A surface rich in arginine and lysine poses a problem of water and geometry. Its long, positively charged side chains are mobile and well hydrated, so a binder has to make up for the water it displaces and the motion it restricts. The target here, a bacterial helix-turn-helix transcriptional regulator, presents such a site, with serines and a few nonpolar side chains among the charges.

Target sequence: MDLFEIAEMVRERREAMGLTQAELAERSGVSRVRISHLESGRVFDMSFGKLSALLDACGMSLRVADTRDARPVFEEIRRENEDDLPGLG

Starting minibinder, 92 residues: SSYEEEAKELAKDFPSPADIVAYMIDIAEDYAEMKGDIDFAKEFKRLMKAFVEARKNGDEEYEYEESSDSKVNKFFERSKLLLKIFEEQAAQ

The predicted pose of the binder on its target:
């Protein structure tokens, strides 16, 4: 997951909540113009603190997960877990 | 300068000077966190606060106490230039 994917999730959740970018700025403490740039794919780097605040205002959070658990894959449905493949050799 | 050309396009995205100040502070806080340099944001905010106060009082010749960190001073000059460009574009 990269910043552009997170930005898309933020925009979708903000719109689903009926929030304007200005209202999201007030809730998160991230500048309104910065949010506009993030959602339009113009932000290439953002601190974890700012990103976390933005996600929290949208009712979301980042979680640390084992990379072997982060694989929703077509084969995974049939074989349980793709992450086991590197360990299987 | 290459920043000046970028600033001319960037300035069009701001509805007000207050939005520019908030934007530049937000960027400085990001930089400070990513570099582990809390003094960067602190020094930048000190300069921006003095700048906003001087503008509010009409003190065009206020002399700022520069940071010992040249990157802070450079970012502060960039912020002032962006505001100047914004005001020039708004005055047309």
């Amino acid at each position: 997951m990269d910043l552009f994917e997170i930005a898309e999730m933020v925009r979708e959740r903000r719109e689903a909540m009926g929030l304007t970018q200005a209202e999201l700025a007030e809730r998160s403490g991230v500048s309104r113009v910065r949010i506009s740039h993030l959602e339009s794919g113009r932000v290439f780097d953002m601190s974890f603190g700012k990103l976390s605040a933005l996600l929290d205002a949208c009712g979301m959070s980042l979680r640390v997960a084992d990379t072997r658990d982060a694989r929703p894959v077509f084969e995974e449905i049939r074989r349980e877990n793709e992450d086991d493949l590197p360990g299987l050799g | 300068s290459s920043y000046e050309e970028e600033a001319k396009e960037l300035a069009k995205d701001f509805p007000s000077p207050a939005d520019i100040v908030a934007y530049m502070i937000d960027i400085a806080e990001d930089y400070a966190e990513m570099k582990g340099d809390i003094d960067f944001a602190k020094e930048f905010k000190r300069l921006m606060k003095a700048f906003v106060e001087a503008r509010k009082n009409g003190d065009e010749e206020y002399e700022y106490e520069e940071s010992s960190d040249s990157k802070v001073n450079k970012f502060f000059e960039r912020s002032k230039l962006l505001l100047k460009i914004f005001e020039e574009q708004a005055a047309q």

The binder meets the site mainly with its second helix, helped by its first helix and the loop between them. None of these binders has been made or assayed, so structures and outcomes alike are computed. Each trial edits the best design so far, called the incumbent.

## Trial 1: F14Y+Y23S+E29Q

Binder F14 rests on target V33, binder Y23 covers target V33, R34 and H37, and binder E29 forms a salt bridge with target K50. Following F14Y+Y23S+E29Q, the binder is predicted to bind far less tightly, and the starting design stays. No reliable pose emerges. Losing an aromatic surface and a charge could both hurt, but the edits cannot be judged separately.

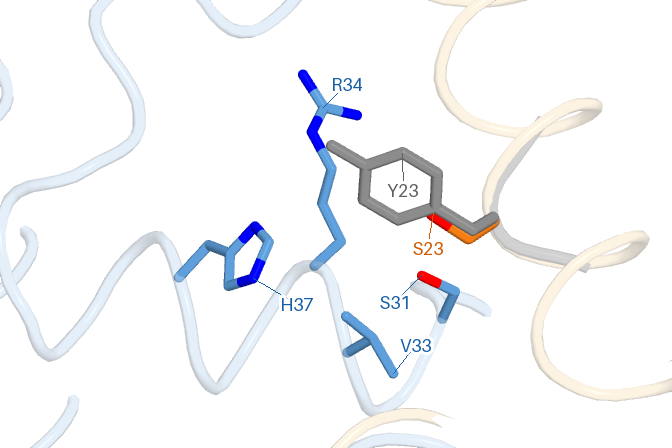
Y23S overlaid on the earlier pose near target V33, R34 and H37, with the old side chain gray, the new one orange and target residues blue. Dashes in these pictures mark polar contacts in a single prediction; the description keeps to bonds found in a majority of the models.

## Trial 2: I27D

I27, in the binder's second helix, lies against target R34. The binder bearing I27D is expected to engage the target far less tightly than the incumbent does, and is dropped. Its placement is uncertain. Although an acid beside arginine looks attractive, this position probably needs hydrocarbon to lay against the arginine's side chain.

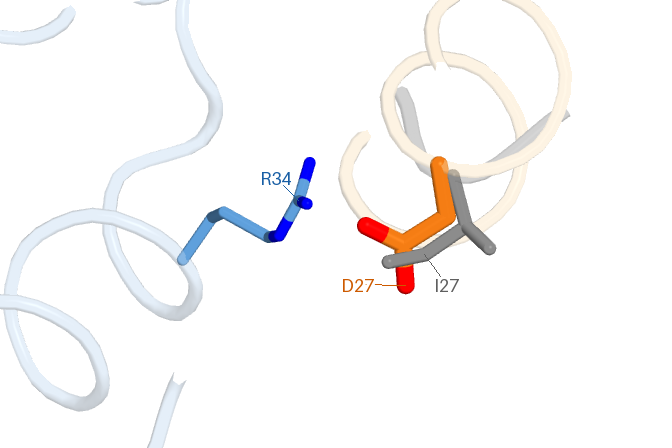
I27D overlaid on the earlier pose beside target R34.

## Trial 3: D19S+D26R+I27V

Binder D19 pairs with target R32, binder D26 pairs with target R34 and K50, and binder I27 touches that same R34. If D19S+D26R+I27V is introduced, predicted binding weakens sharply, so the incumbent stands. The complex cannot be modelled with confidence. Charge reversal at position 26 is a plausible cause, though the other edits may contribute.

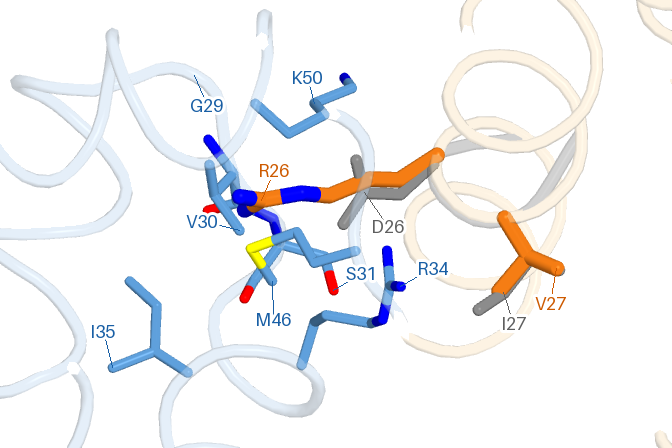
D26R and I27V superposed on the earlier pose near target S31, R34 and K50.

## Trial 4: I27L

This edit swaps binder I27, which contacts target R34, for its isomer. Judged against the incumbent, I27L confers improved binding in the prediction and is carried forward. Leucine lies against the same arginine, so the contacts alone do not explain the gain. Its branch point is farther from the backbone, which may suit both the helix and the local packing.

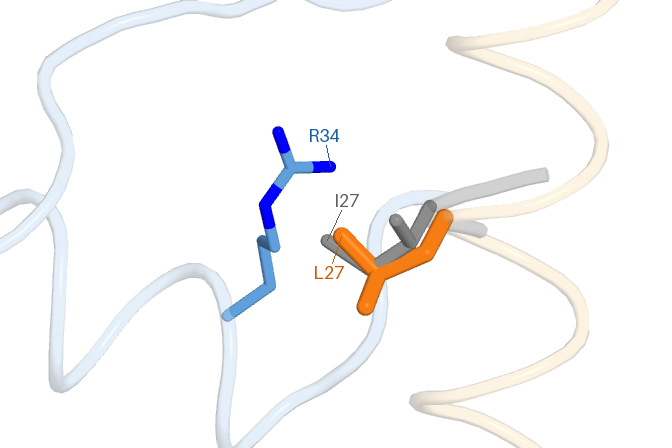
I27L beside target R34.

## Trial 5: A22E+D30L+E33H

Binder A22 grazes target S31. Binder D30 pairs with target R34 and hydrogen-bonds to target S47, while binder E33 bonds to target S47 and the backbone of G49. Introduce A22E+D30L+E33H and the result is a steep decline in predicted binding, so the edits are discarded. No dependable pose is found. Disruption of the polar network around target S47 is a likely reason, with no single edit proven responsible.

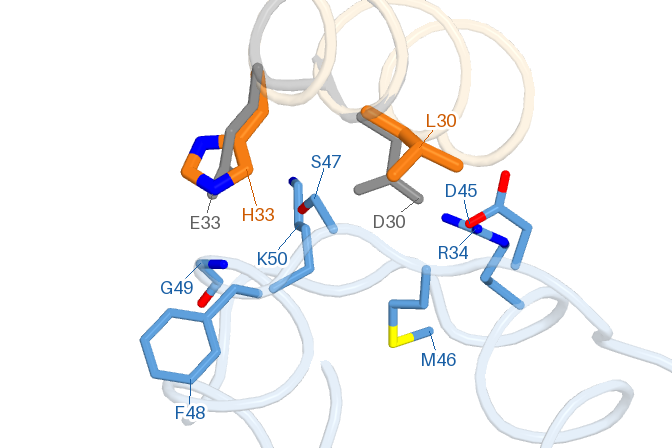
D30L and E33H overlaid on the earlier pose near target R34, S47 and G49.

## Trial 6: P15L

P15, in the binder's loop, only brushes target R32 and V33. Following P15L, the binder is predicted to bind more tightly and becomes the incumbent. L15 settles against target R32. The backbone of binder D13 gains a hydrogen bond to that arginine and binder D26 gains one to target S31, while binder Y23 leaves target R34. Replacing proline may both add nonpolar contact and let the loop adjust.

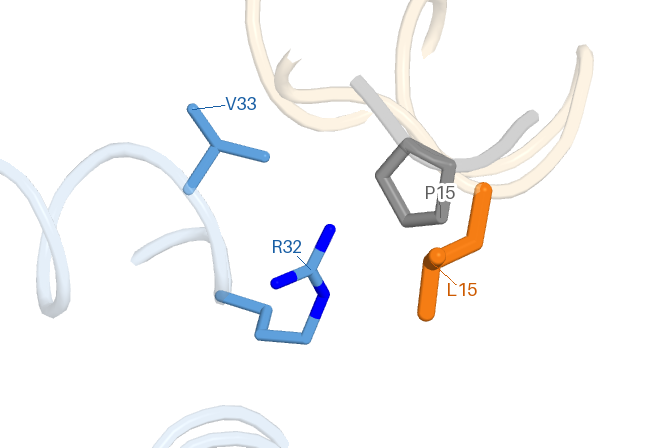
P15L beside target R32 and V33.

## Trial 7: D19E

Binder D19, in the second helix, forms a salt bridge with target R32. The binder bearing D19E is expected to engage the target about as tightly as the incumbent does, and D19 stays. Glutamate keeps the bridge, although binder D26 loses its hydrogen bond to target S31. The flexible arginine can presumably meet an acid of either length.

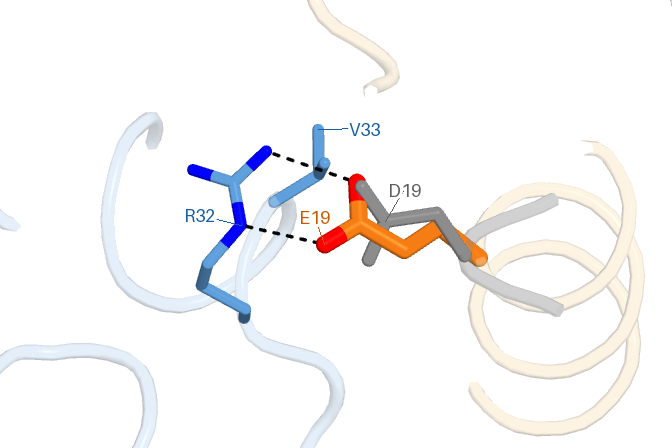
D19E near target R32 and V33.

## Trial 8: M24R+D30E+K74L

Binder M24, in the second helix, and K74, in the fourth, make no lasting target contact. Binder D30 pairs with target R34, bonds to S47 and touches M46 and K50. If M24R+D30E+K74L is introduced, predicted binding improves, and all three edits are kept.

E30 retains the salt bridge and the bond to the target's S47 backbone, but loses the serine's side-chain bond and the M46 contact. Binder D26 no longer pairs with target R34, and binder R24 and L74 remain off the interface. These contacts do not explain the gain, which could arise from glutamate's reach or from effects within the binder's fold.

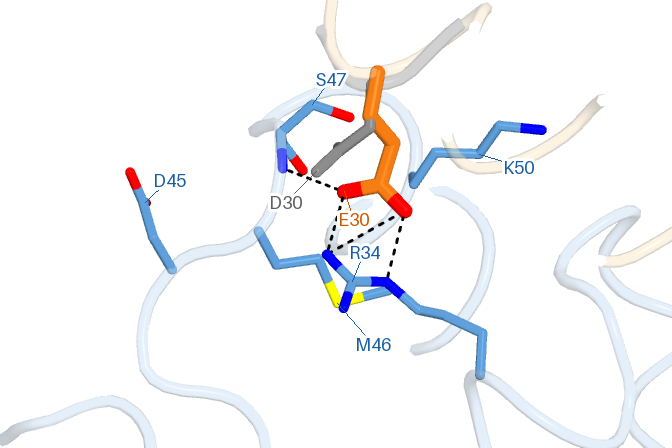
D30E among target R34, M46, S47 and K50.

## Trial 9: D26P

Binder D26 hydrogen-bonds to the backbone and side chain of target S31, touches R34 and pairs with K50. Judged against the incumbent, D26P confers greatly diminished binding in the prediction and is rejected. The variant has no trustworthy pose. Proline lacks the carboxylate and probably also distorts the second helix.

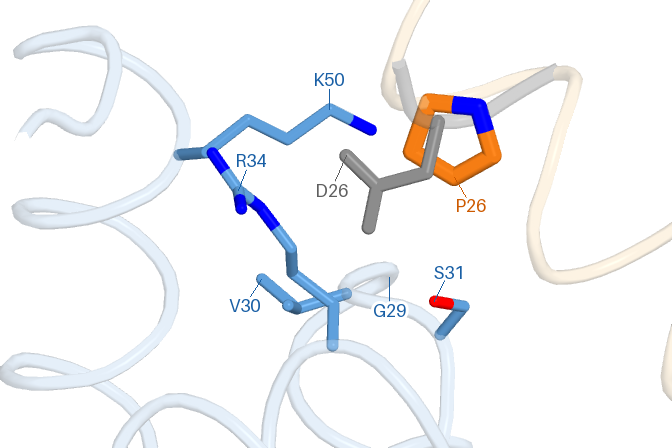
D26P superposed on the earlier pose near target S31, R34 and K50.

## Trial 10: D26E

Here binder D26 keeps the charge it presents to target S31 and K50 but grows by one methylene. Introduce D26E and predicted binding falls steeply, leaving the incumbent in place. The new contacts cannot be assigned reliably. Charge alone is evidently insufficient, perhaps because only the shorter acid can meet the serine and the lysine together.

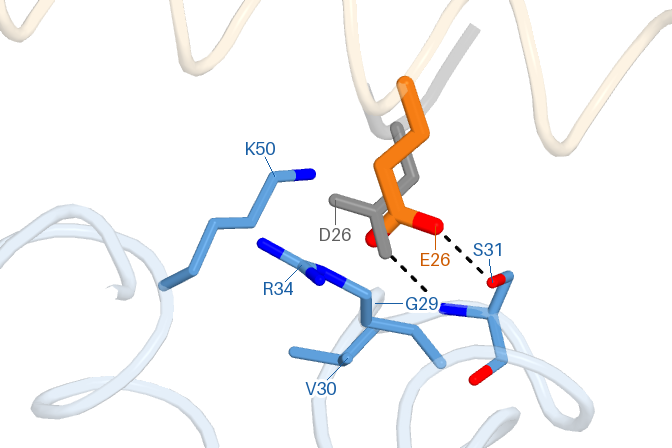
D26E near target S31, R34 and K50.

## Trial 11: E33F

Binder E33, late in the second helix, hydrogen-bonds to target S47 and the backbone of G49. Following E33F, the binder is predicted to bind less tightly, and E33 is retained. The ring lies against target S47 and K50 but cannot replace those bonds. Their loss seems to outweigh gains elsewhere, including a restored salt bridge from binder D26 to target R34.

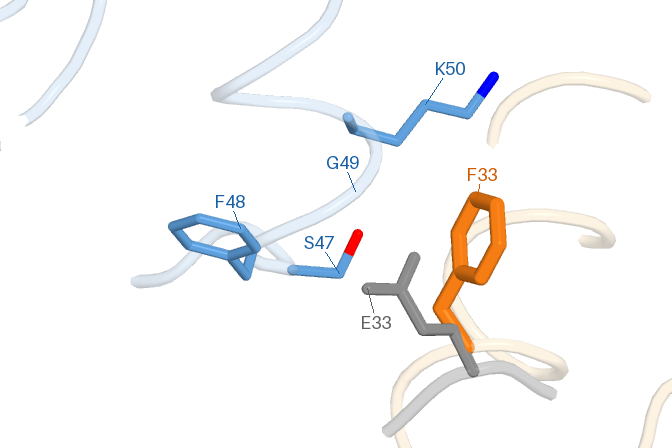
E33F beside target S47, G49 and K50.

## Trial 12: L27A

This edit trims binder L27, which leans on target R34, to a methyl group. The binder bearing L27A is expected to engage the target less tightly than the incumbent does, and is set aside. Alanine makes no persistent contact, and binder Y23, D26 and E29 lose packing against target H37, R34 and K50, respectively. Leucine's bulk probably helps seat the helix.

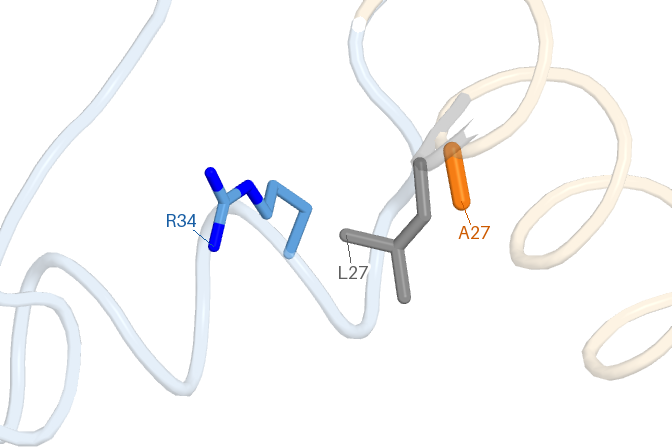
L27A beside target R34.

## Trial 13: D19E

Binder D19, still paired with target R32, is lengthened again, now in a design carrying M24R+D30E+K74L. If D19E is introduced, modelled binding stays about the same, and the incumbent remains. E19 keeps the bridge and adds packing against the arginine, while binder D26 loses packing against target R34. Acid length again seems unimportant at position 19, in contrast to position 26.

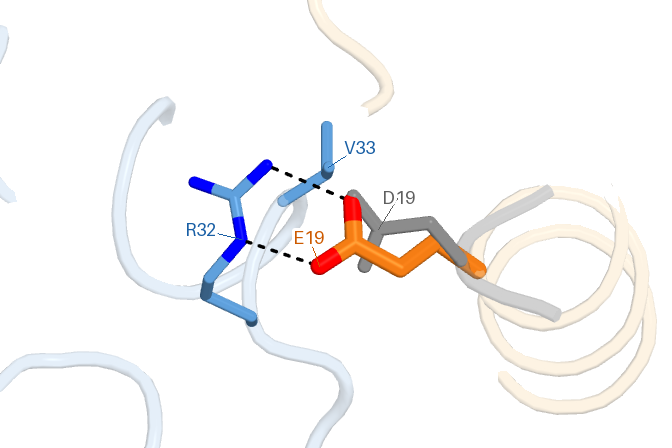
D19E with target R32 and V33.

## Trial 14: F14E

F14, in the binder's loop, makes a nonpolar contact with target V33. Judged against the incumbent, F14E confers much weaker predicted binding and is not kept. E14 merely skims target R32. Binder L15 shifts from that arginine to target V33, and binder D13 loses its backbone bond to the arginine. A charged group is probably a poor cover for valine, and the loop appears to rearrange in response.

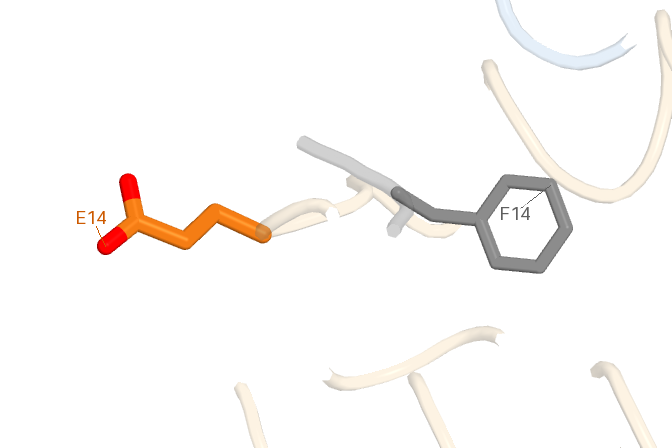
F14E, with the old binder superposed on the new pose.

## Trial 15: D26L

Binder D26, the partner of target S31 and K50, is exchanged for a nonpolar residue of similar shape. Introduce D26L and the prediction is a large decline in binding, so aspartate stays. No convincing pose results. Taken with D26P and D26E, this suggests that the position needs both a carboxylate and a short reach.

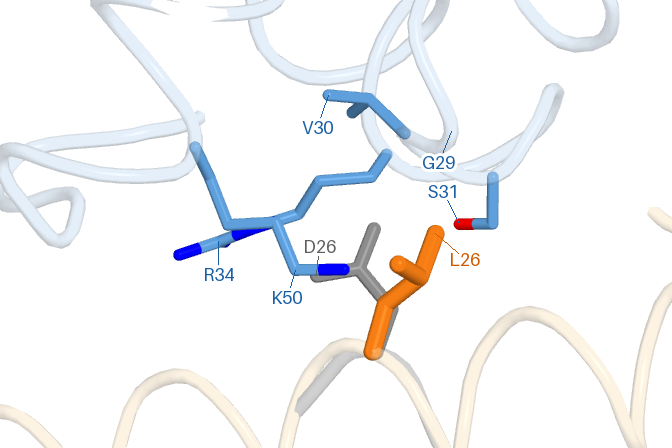
D26L overlaid on the earlier pose near target S31, R34 and K50.

## Trial 16: M34Y

Binder M34, in the second helix, rests against target S47. Following M34Y, the binder is predicted to bind less tightly, and methionine is retained. Tyrosine keeps that contact and adds hydrogen bonds to target D45 and the S47 backbone, so the contacts do not account for the loss. The new bonds may fail to repay the cost of shedding water and accommodating a rigid ring.

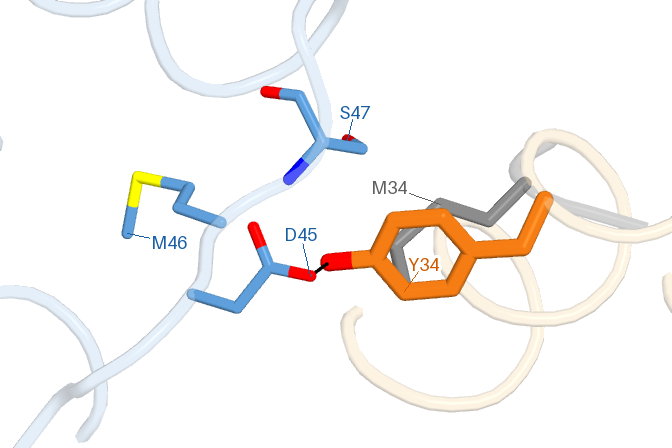
M34Y near target D45, M46 and S47.

## Trial 17: D13E+A22E+E30N

Binder D13, in the first helix, bonds to target R32 and H37 and pairs with R42. Binder A22 grazes target S31, and binder E30 links target R34 with the S47 backbone. The binder bearing D13E+A22E+E30N is expected to engage the target about as tightly as the incumbent does, and does not replace it.

E13 and E22 repeat their predecessors' contacts. N30 trades the salt bridge for hydrogen bonds to target R34 and S47, while binder D26 regains its bridge to R34. Hydrogen bonding may therefore suffice at position 30, although the edits could be offsetting one another.

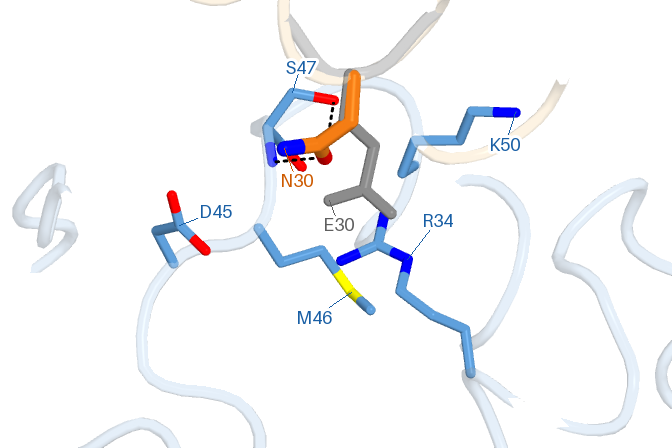
E30N near target R34, M46, S47 and K50, with the old binder superposed on the new pose.

## Trial 18: F14M

Binder F14, which covers target V33, gives way to a flexible nonpolar side chain. If F14M is introduced, predicted binding stays about the same, and F14 remains. Methionine covers the same valine, which binder D19 now also touches. Set beside F14E, this suggests that nonpolar character matters more here than aromaticity.

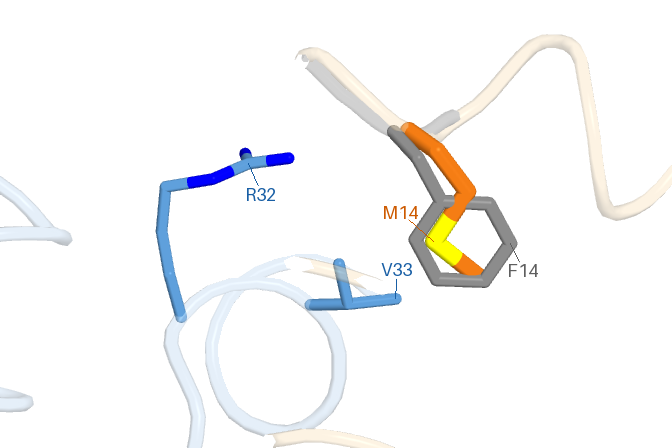
F14M near target R32 and V33.

## The final design

The best design overall is the incumbent from trial 8, carrying P15L+M24R+I27L+D30E+K74L. It is predicted to bind far better than the starting design, and its interface is modelled with confidence.

Final sequence: SSYEEEAKELAKDFLSPADIVAYRIDLAEEYAEMKGDIDFAKEFKRLMKAFVEARKNGDEEYEYEESSDSKVNLFFERSKLLLKIFEEQAAQ

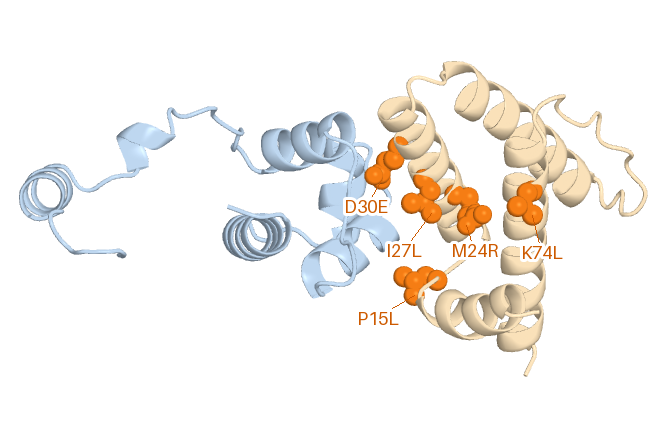
The whole final complex, with the target pale blue, the binder pale orange and side chains that differ from the start as orange spheres.

The predictions favor a binder that combines well-placed acids with nonpolar packing, even against arginine. The strictest preference is for aspartate at binder position 26, facing target S31 and K50. Binder position 19 accepts either acid opposite target R32, and position 13 appears to do so opposite target H37 and R42. Around target S47, the predictions favor hydrogen-bond acceptors: glutamate at binder position 33 and, on the evidence of combined edits, an acid or asparagine at 30.

For packing, they favor leucine at binder positions 15 and 27, against target R32 and R34, and phenylalanine or methionine at 14, over target V33. Binder Y23 and E29 also contribute contacts, though neither is tested alone. The edits to avoid are replacing binder D26, putting an acid at 14 or 27, trimming 27 to alanine, and installing phenylalanine at 33 or tyrosine at 34.